# Mutating a nanobody against an Achromobacter YggL family protein

The target is a YggL family protein from Achromobacter, possibly a single domain of it. The site spans a set of strands, neighbouring helices and loops rich in aromatic residues.

Target sequence: MPKPKMRTPSFNVPAGKRLDRLTRRQRKKLHVGEFQQFVFEVRALLKEDSSDETLLDSLIDMIESRKLYFGGMVGQSKIDGLVSSAIGSPSDEDRQAVLDWLHKRPEVTEAKAGAFVDAWYGWD

Starting nanobody (VHH): EVQLVESGGGLVQAGGSLRLSCAASGSFLSISLMGWYRQAPGKQRVVVASILPNGFARYSNSVKGRFTISRDNAKNTVYLQMNSLKPEDTAVYYCWLRLTLETKYWGQGTQVTVSS

In silico complex, binder last:
């Protein structure tokens, strides 16, 4: 049996349900267990005189090359958005790759990536 | 600044169909989670459907099998195809989207009325 990575769905599981008592169909319908989907936040600060358009086009190209999607805001010398996966959930390697890419950019003064957040239940 | 423009609401007979659209515009690159809520008279606003950029969708039990959510990422537009409409579906339907963990926007709402 495959050993899942520990992305324990504590407060993200619908109330009154236990994962071990749900059928596969119920888990898929609820987006829990093996059907859980995660996103992570990315924030970056840019040099004040930096052009955002070239950086953003390059960022989108890099993100999509990993079969990921970026959604967010850019402006006022910062980037703030969410990364999701086209094929499931982002991996730890995906998150590190996005961070590493941003840190190599001369336009970027700071970059941070957040913890994985449940895409469906993590928005309180 | 982000604006959401809903369209496609109206009056329809039970059993009929409507397609709602919601286009997002403004200062953003793209959108993470999009969806629809509805609010019936005298009730709380409740989720109808939501969709991730990869096309995975979530539906409330009351609409599953009858409604289909879809999105066009290039146009930043979300759609709700509503089939087999019932009088109980009568509500104001609100488009919403999320850009960041803390940033969420709502449309002004579009009325859907299903007559018997």
């Amino acid at each position: 049996m495959p050993k899942p990575k520990m992305r324990t769905p504590s407060f993200n599981v619908p109330a009154g349900k236990r994962l071990d008592r749900l059928t596969r169909r119920q888990r898929k319908k609820l987006h829990v267990g093996e059907f859980q989907q995660f996103v992570f936040e990315v924030r970056a600060l840019l040099k004040e005189d930096s052009s955002d358009e070239t950086l953003l086009d390059s960022l989108i190209d890099m993100i999509e090359s990993r079969k990921l999607y970026f959604g967010g805001m850019v402006g006022q010398s910062k980037i703030d958005g969410l990364v999701s996966s086209a094929i499931g959930s982002p991996s730890d390697e995906d998150r590190q790759a996005v961070l590493d890419w941003l840190h190599k950019r001369p336009e970027v003064t700071e970059a941070k990536a957040g913890a994985f957040v449940d895409a469906w239940y993590g928005w309180d | 600044e982000v604006q959401l423009v809903e369209s496609g609401g109206g009056l329809v007979q039970a059993g009929g169909s409507l397609r709602l659209s919601c286009a997002a515009s403004g200062s953003f690159l793209s959108i993470s989670l999009m969806g629809w809520y509805r609010q019936a008279p005298g009730k709380q606003r409740v989720v109808v459907a939501s969709i991730l950029p990869n096309g995975f969708a979530r539906y409330s039990n009351s609409v599953k099998g009858r409604f289909t959510i879809s999105r066009d990422n290039a146009k930043n537009t979300v759609y709700l195809q509503m089939n087999s409409l019932k009088p109980e579906d009568t509500a104001v339907y609100y488009c919403w989207l999320r850009l960041t963990l803390e940033t969420k926007y709502w449309g002004q709402g579009t009325q859907v009325t299903v007559s018997s």

All structures and outcomes here are model predictions, so experiments might show something different. Residues are numbered sequentially along each chain, without an antibody numbering scheme.

At the start, the binder's CDR1 pairs its backbone with target Gly72, CDR2 lies against target Gln37, Tyr69 and Trp120, and CDR3 reaches target Met73, Leu82 and Trp123. Each variant is made from the current lead, initially this design, and compared with it.

## Ser30 to Tyr and Leu101 to His

Mutating binder Ser30 to Tyr and Leu101 to His is predicted to be harmful. Ser30 hydrogen-bonds to the backbone of target Phe70 and Gly72, while Leu101 sits among target Glu41, Leu82, Val117 and Trp123. The variant cannot be placed reliably, so crowding at the strand and polarity in a greasy patch are only possible explanations.

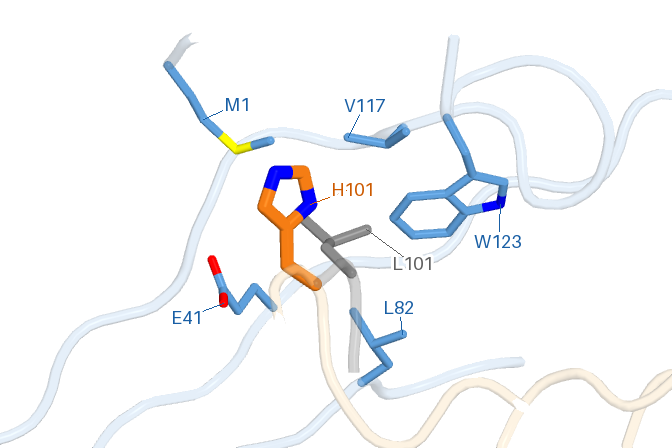
Binder Leu101 to His near target Glu41, Leu82, Val117 and Trp123, with the old side chain gray, the new one orange and target residues blue. Only one of the repeated predictions is pictured each time, with dashes for its possible hydrogen bonds; the text follows the consensus of the predictions, so the two can differ.

## Phe56 to Leu and Glu102 to Gln

Changing binder Phe56 to Leu and Glu102 to Gln leaves the ranking about the same. Leucine only grazes target Gln37 and Trp120, where the ring rested, but Gln102 gains a hydrogen bond to target Arg43 and binder Ser50 meets Trp120. These changes may offset each other, and neither mutation is kept.

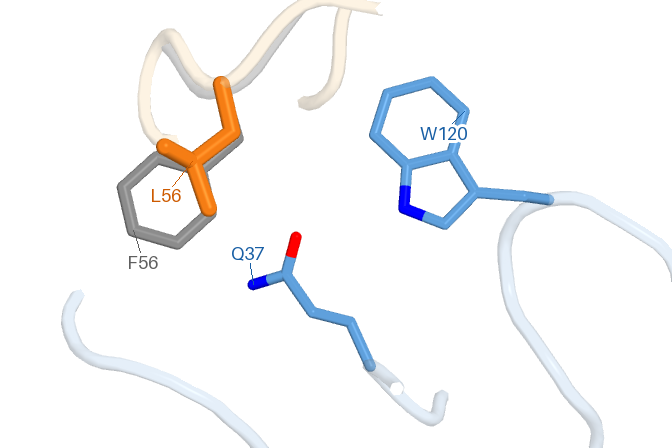
Binder Phe56 to Leu beside target Gln37 and Trp120.

## Leu29 to His and Leu99 to Thr

The variant with binder Leu29 to His and Leu99 to Thr ranks far lower. In the current lead, Leu29 nestles against target Leu56, Ile60 and Phe70, and Leu99 against target Met73. No dependable pose emerges, but both mutations put polar groups at hydrophobic contacts, which plausibly explains the loss.

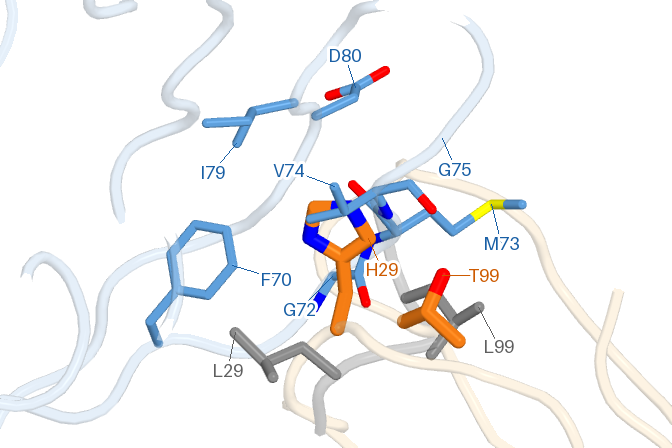
Binder Leu29 to His and Leu99 to Thr, overlaid on the earlier pose near target Phe70, Gly72 and Met73.

## Leu52 to Ile and Asn54 to Val

Together, binder Leu52 to Ile and Asn54 to Val give a large predicted loss. Leu52 contacts target Gln37, Ala119 and Trp120, while Asn54 touches target Tyr69 and Ala86 and hydrogen-bonds to the Ser85 backbone. Both replacements branch close to the main chain, which may strain CDR2, though the variant's placement is too uncertain to show this.

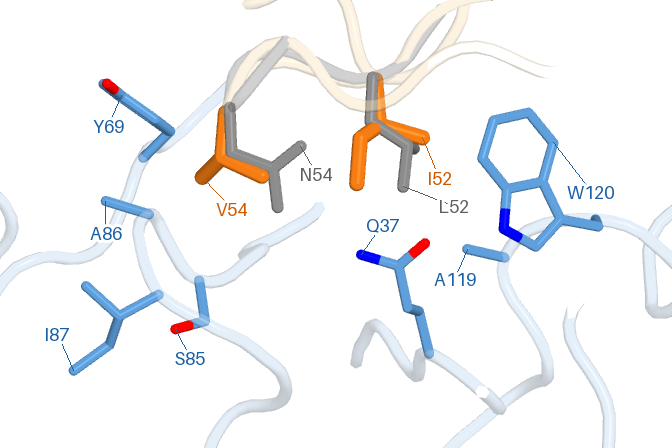
Binder Leu52 to Ile and Asn54 to Val, overlaid on the earlier pose near target Gln37, Tyr69, Ser85 and Trp120.

## Thr100 to Leu

On its own, binder Thr100 to Leu ranks lower. The threonine lies against target Asp80, and a larger, nonpolar side chain may be a poor neighbour for that carboxylate. The leucine's own contacts cannot be assigned with confidence.

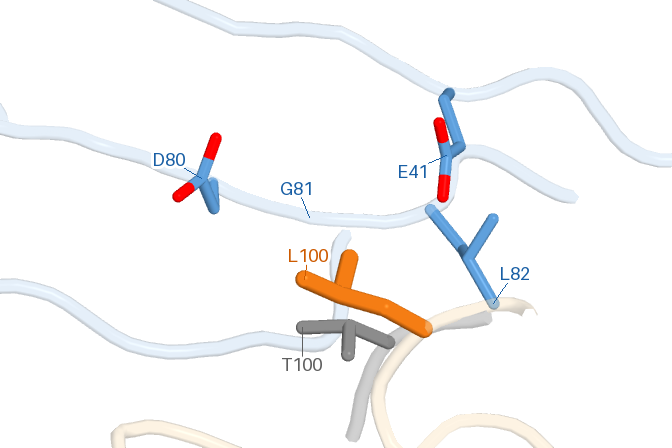
Binder Thr100 to Leu near target Glu41, Asp80 and Leu82.

## Asn54 to Gly

Mutating binder Asn54 to Gly is predicted to be helpful, and this variant becomes the current lead. Glycine gives up the hydrogen bond to target Ser85 and hardly reaches Tyr69. Elsewhere, binder Phe28 meets target Glu53 and binder Phe56 meets target Ile87, while binder Leu29 loses its hold on target Ile60, Phe70 and Gly72. The contacts do not readily explain the gain; glycine may let the loop turn more comfortably.

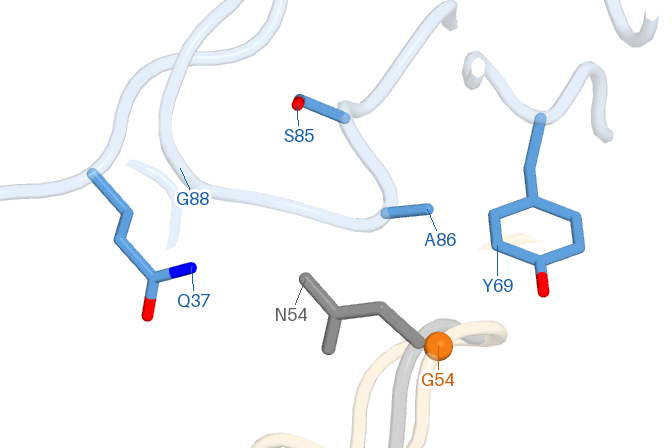
Binder Asn54 to Gly near target Tyr69, Ser85 and Ala86.

## Ser50 to Thr and Gly54 to Gln

A predicted loss follows from binder Ser50 to Thr with Gly54 to Gln. Thr50 still touches target Trp120, and Gln54 restores the contact with target Tyr69 and the bond to the Ser85 backbone. However, binder Phe56 leaves target Ile87, and binder Arg58 loses a hydrogen bond to the backbone of target Trp120. Loop shape may matter more than direct contacts at position 54, although Thr50 could also contribute.

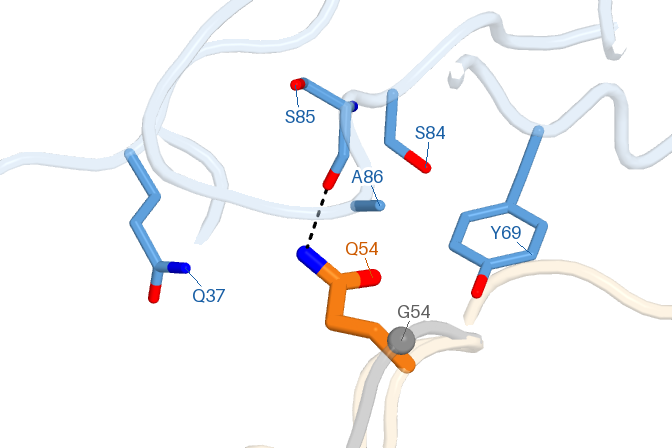
Binder Gly54 to Gln near target Tyr69, Ser85 and Ala86.

## Leu33 to Val

Shortening binder Leu33 to Val is predicted to be harmful. Leucine reaches target Trp120, whereas valine makes no lasting contact, so reach probably matters here. New salt bridges from binder Arg98 and Lys104 to target Asp124 do not make up the difference.

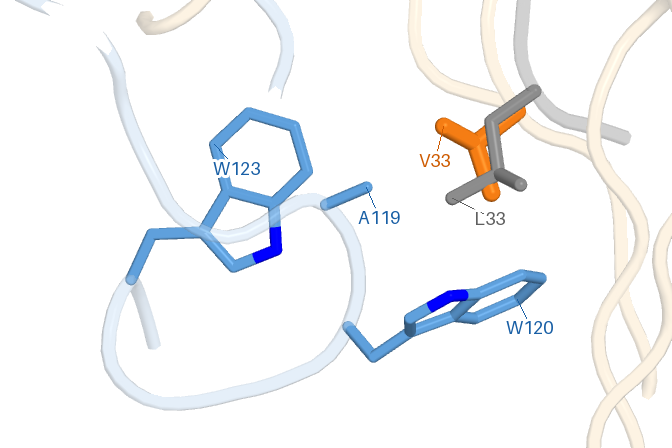
Binder Leu33 to Val near target Ala119, Trp120 and Trp123.

## Pro53 to Leu and Phe56 to Asn

With binder Pro53 to Leu and Phe56 to Asn, the design ranks higher, and both mutations carry forward. Leu53 keeps proline's contact with target Tyr69 and extends to Phe70. Asn56 trades the ring's broad packing for hydrogen bonds to target Gln37 and the Ala86 backbone, while staying against Trp120. Binder Leu29 also recovers target Phe70 and its backbone bond to Gly72. A hydrophobe beside aromatics and an amide beside polar groups both make chemical sense, but their contributions cannot be separated.

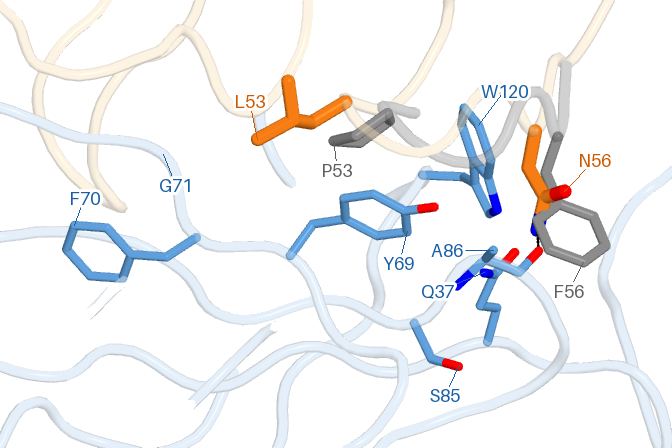
Binder Pro53 to Leu and Phe56 to Asn among target Gln37, Tyr69, Phe70, Ala86 and Trp120.

## Arg58 to Phe and Arg98 to Phe

The combination of binder Arg58 to Phe and Arg98 to Phe ranks lower. Position 58 keeps target Trp120 and exchanges Tyr121 for Phe11, Leu30 and His31, while position 98 keeps target Trp123 and adds Thr8. Hydrogen bonds disappear between binder Tyr37 and target Asp124, and between binder Asn56 and target Ala86. The added packing may not repay the loss of those bonds or of the positive charges.

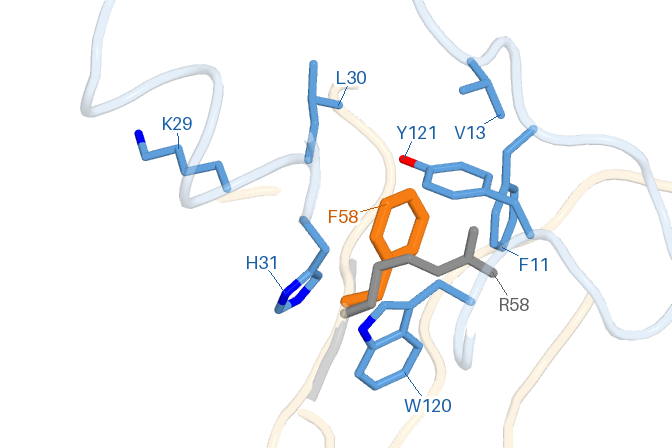
Binder Arg58 to Phe near target Phe11, Leu30, His31, Trp120 and Tyr121.

## Leu52 to Ile

Made alone, binder Leu52 to Ile gives a large predicted loss. Isoleucine still touches target Trp120 but meets Ser84 instead of Ala119, and binder Asn56 comes away from Trp120. These are modest changes for such a drop. Since the two residues are isomers, the position appears sensitive to shape, and this mutation could account for the earlier loss alongside Asn54 to Val.

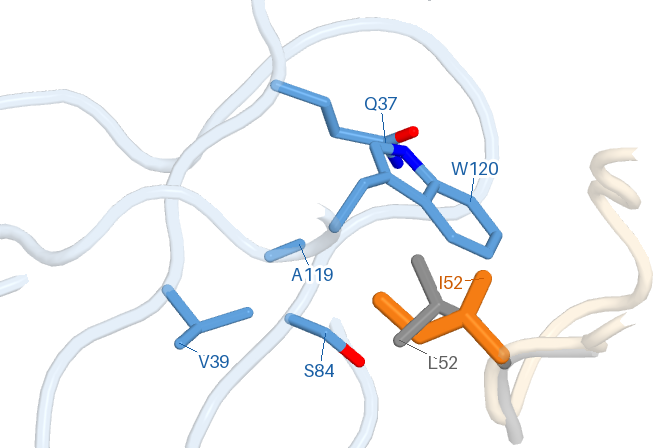
Binder Leu52 to Ile near target Ser84, Ala119 and Trp120.

## Leu53 to Trp and Arg98 to Tyr

Binder Leu53 to Trp with Arg98 to Tyr is predicted to be very harmful. Leu53 lies on target Tyr69 and Phe70, and Arg98 on target Trp123. The variant has no trustworthy pose, leaving the cause open. Tryptophan may be too bulky, and this is also another loss involving an aromatic at position 98.

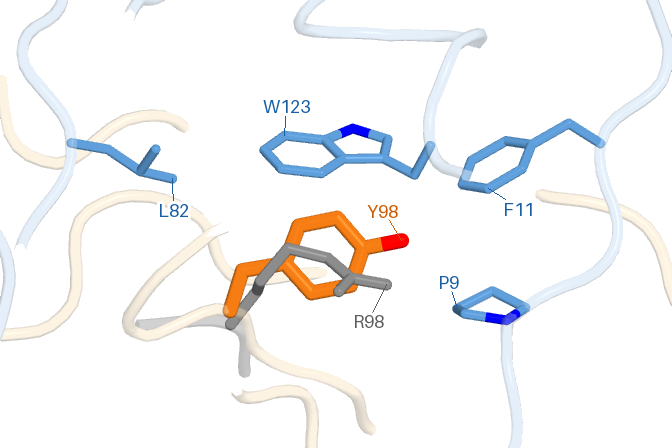
Binder Arg98 to Tyr near target Pro9, Phe11, Leu82 and Trp123.

## Arg58 to Ser and Thr100 to Tyr

Carrying binder Arg58 to Ser and Thr100 to Tyr, this variant ranks far lower. Arg58 rests against target Trp120 and Tyr121, and Thr100 against target Met73 and Asp80. The new arrangement is uncertain, but the result agrees with Thr100 to Leu in suggesting that bulk suits position 100 poorly. Serine may also forfeit useful packing.

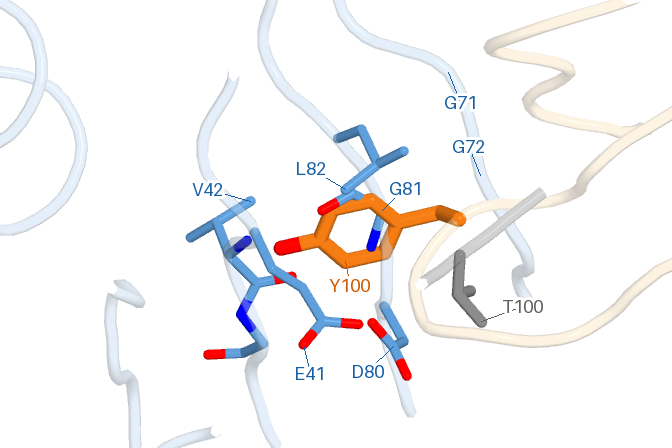
Binder Thr100 to Tyr, overlaid on the earlier pose near target Glu41, Asp80 and Leu82.

## Leu29 to Tyr and Ser32 to Pro

Mutating binder Leu29 to Tyr and Ser32 to Pro gives a predicted gain, and both enter the current lead. Tyr29 retains target Ile60 and the backbone bond to Gly72, contacting Leu56 in place of Phe70 and Val74. Pro32 loses serine's hydrogen bond to target Gly71 but lies against Gly71, Gly72 and Leu82. Glycines leave a flat surface that may suit the proline ring, which could also stiffen CDR1. Either mutation may drive the gain, which comes although binder Asn56 loses its bond to target Ala86.

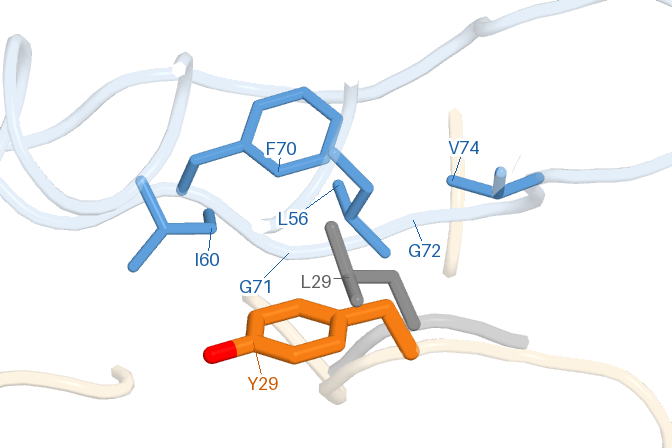
Binder Leu29 to Tyr near target Leu56, Ile60, Phe70 and Gly72.

## Ala57 to Thr and Arg58 to Ile

The variant with binder Ala57 to Thr and Arg58 to Ile ranks higher and becomes the current lead. Position 57 keeps its backbone hydrogen bond to target His31. Ile58 retains target His31 and Trp120, leaves Tyr121 and adds Phe11 and Leu30. The framework also engages the target's N-terminal segment, with binder Tyr37 and Val47 on target Pro9 and binder Arg45 on target Met6. The wider interface may help, but Phe58 made similar contacts in a variant that ranked lower, and Thr57 may share the credit.

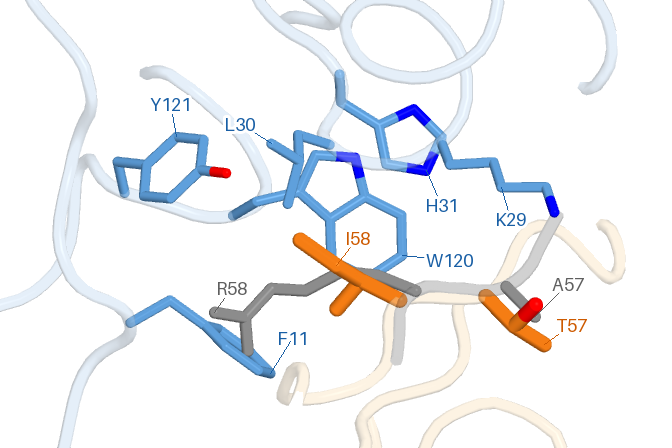
Binder Ala57 to Thr and Arg58 to Ile near target Phe11, Leu30, His31 and Trp120.

## Ile58 to Asn

Changing binder Ile58 to Asn is predicted to be harmless but brings no clear gain, so isoleucine stays. Asparagine loses target Leu30 while keeping Phe11, His31 and Trp120, and binder Ser50 picks up target Phe11. Position 58 therefore does not seem to need a hydrophobic side chain.

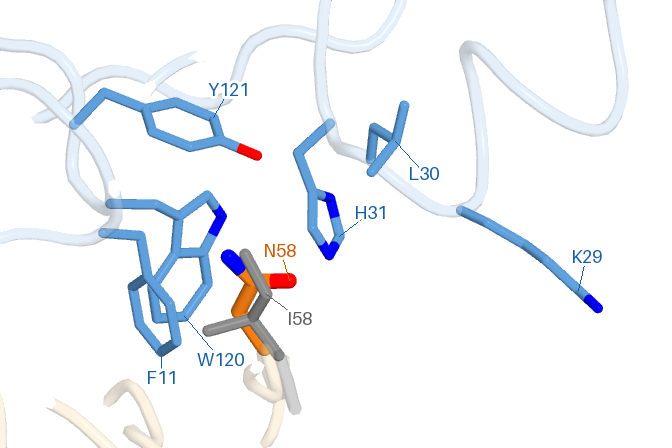
Binder Ile58 to Asn near target Phe11, Leu30, His31 and Trp120.

## The resulting design

The best design combines Leu29 to Tyr, Ser32 to Pro, Pro53 to Leu, Asn54 to Gly, Phe56 to Asn, Ala57 to Thr and Arg58 to Ile. It ranks far higher than the starting nanobody, and its interface is predicted with confidence.

Final sequence: EVQLVESGGGLVQAGGSLRLSCAASGSFYSIPLMGWYRQAPGKQRVVVASILLGGNTIYSNSVKGRFTISRDNAKNTVYLQMNSLKPEDTAVYYCWLRLTLETKYWGQGTQVTVSS

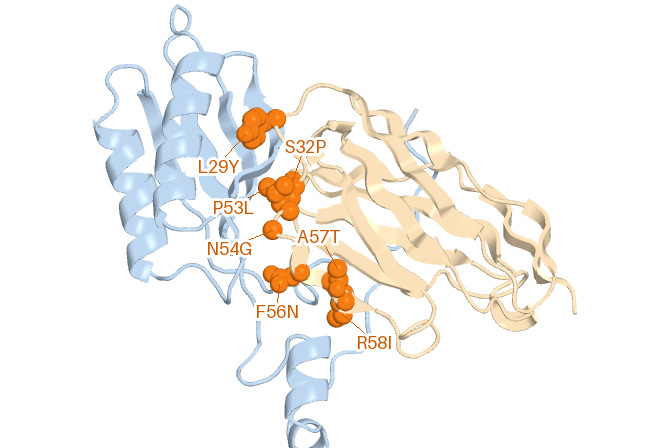
The final complex, with the target pale blue, the binder pale orange and side chains that differ from the start as orange spheres.

## What this target wants from a binder

The predictions favor a binder that surrounds target Trp120, here with positions 33, 50, 52, 56 and 58. Single mutations give the clearest preferences: leucine at 33, apparently for reach, leucine at 52, apparently for shape, and glycine at 54. Paired mutations support leucine at 53 against target Tyr69 and Phe70, and asparagine at 56 bonding to target Gln37. Binder position 58 accepts isoleucine or asparagine, next to a threonine whose backbone holds target His31.

Along the target's strands, the favored CDR1 pairs its backbone with target Gly72, with tyrosine at 29 against target Leu56 and Ile60 and proline at 32 over the glycines. In CDR3, threonine is preferred to leucine at 100 beside target Asp80, while binder Arg98 and Leu101 cover target Trp123.

The predictions argue most directly against isoleucine at binder position 52, valine at 33 and bulk at 100. Aromatics at 30 or 98, tryptophan at 53, histidine at 29 or 101 and threonine at 99 are also suspect, though each appears only alongside another mutation. Extra contacts alone are a poor guide, since several variants add them and still rank lower.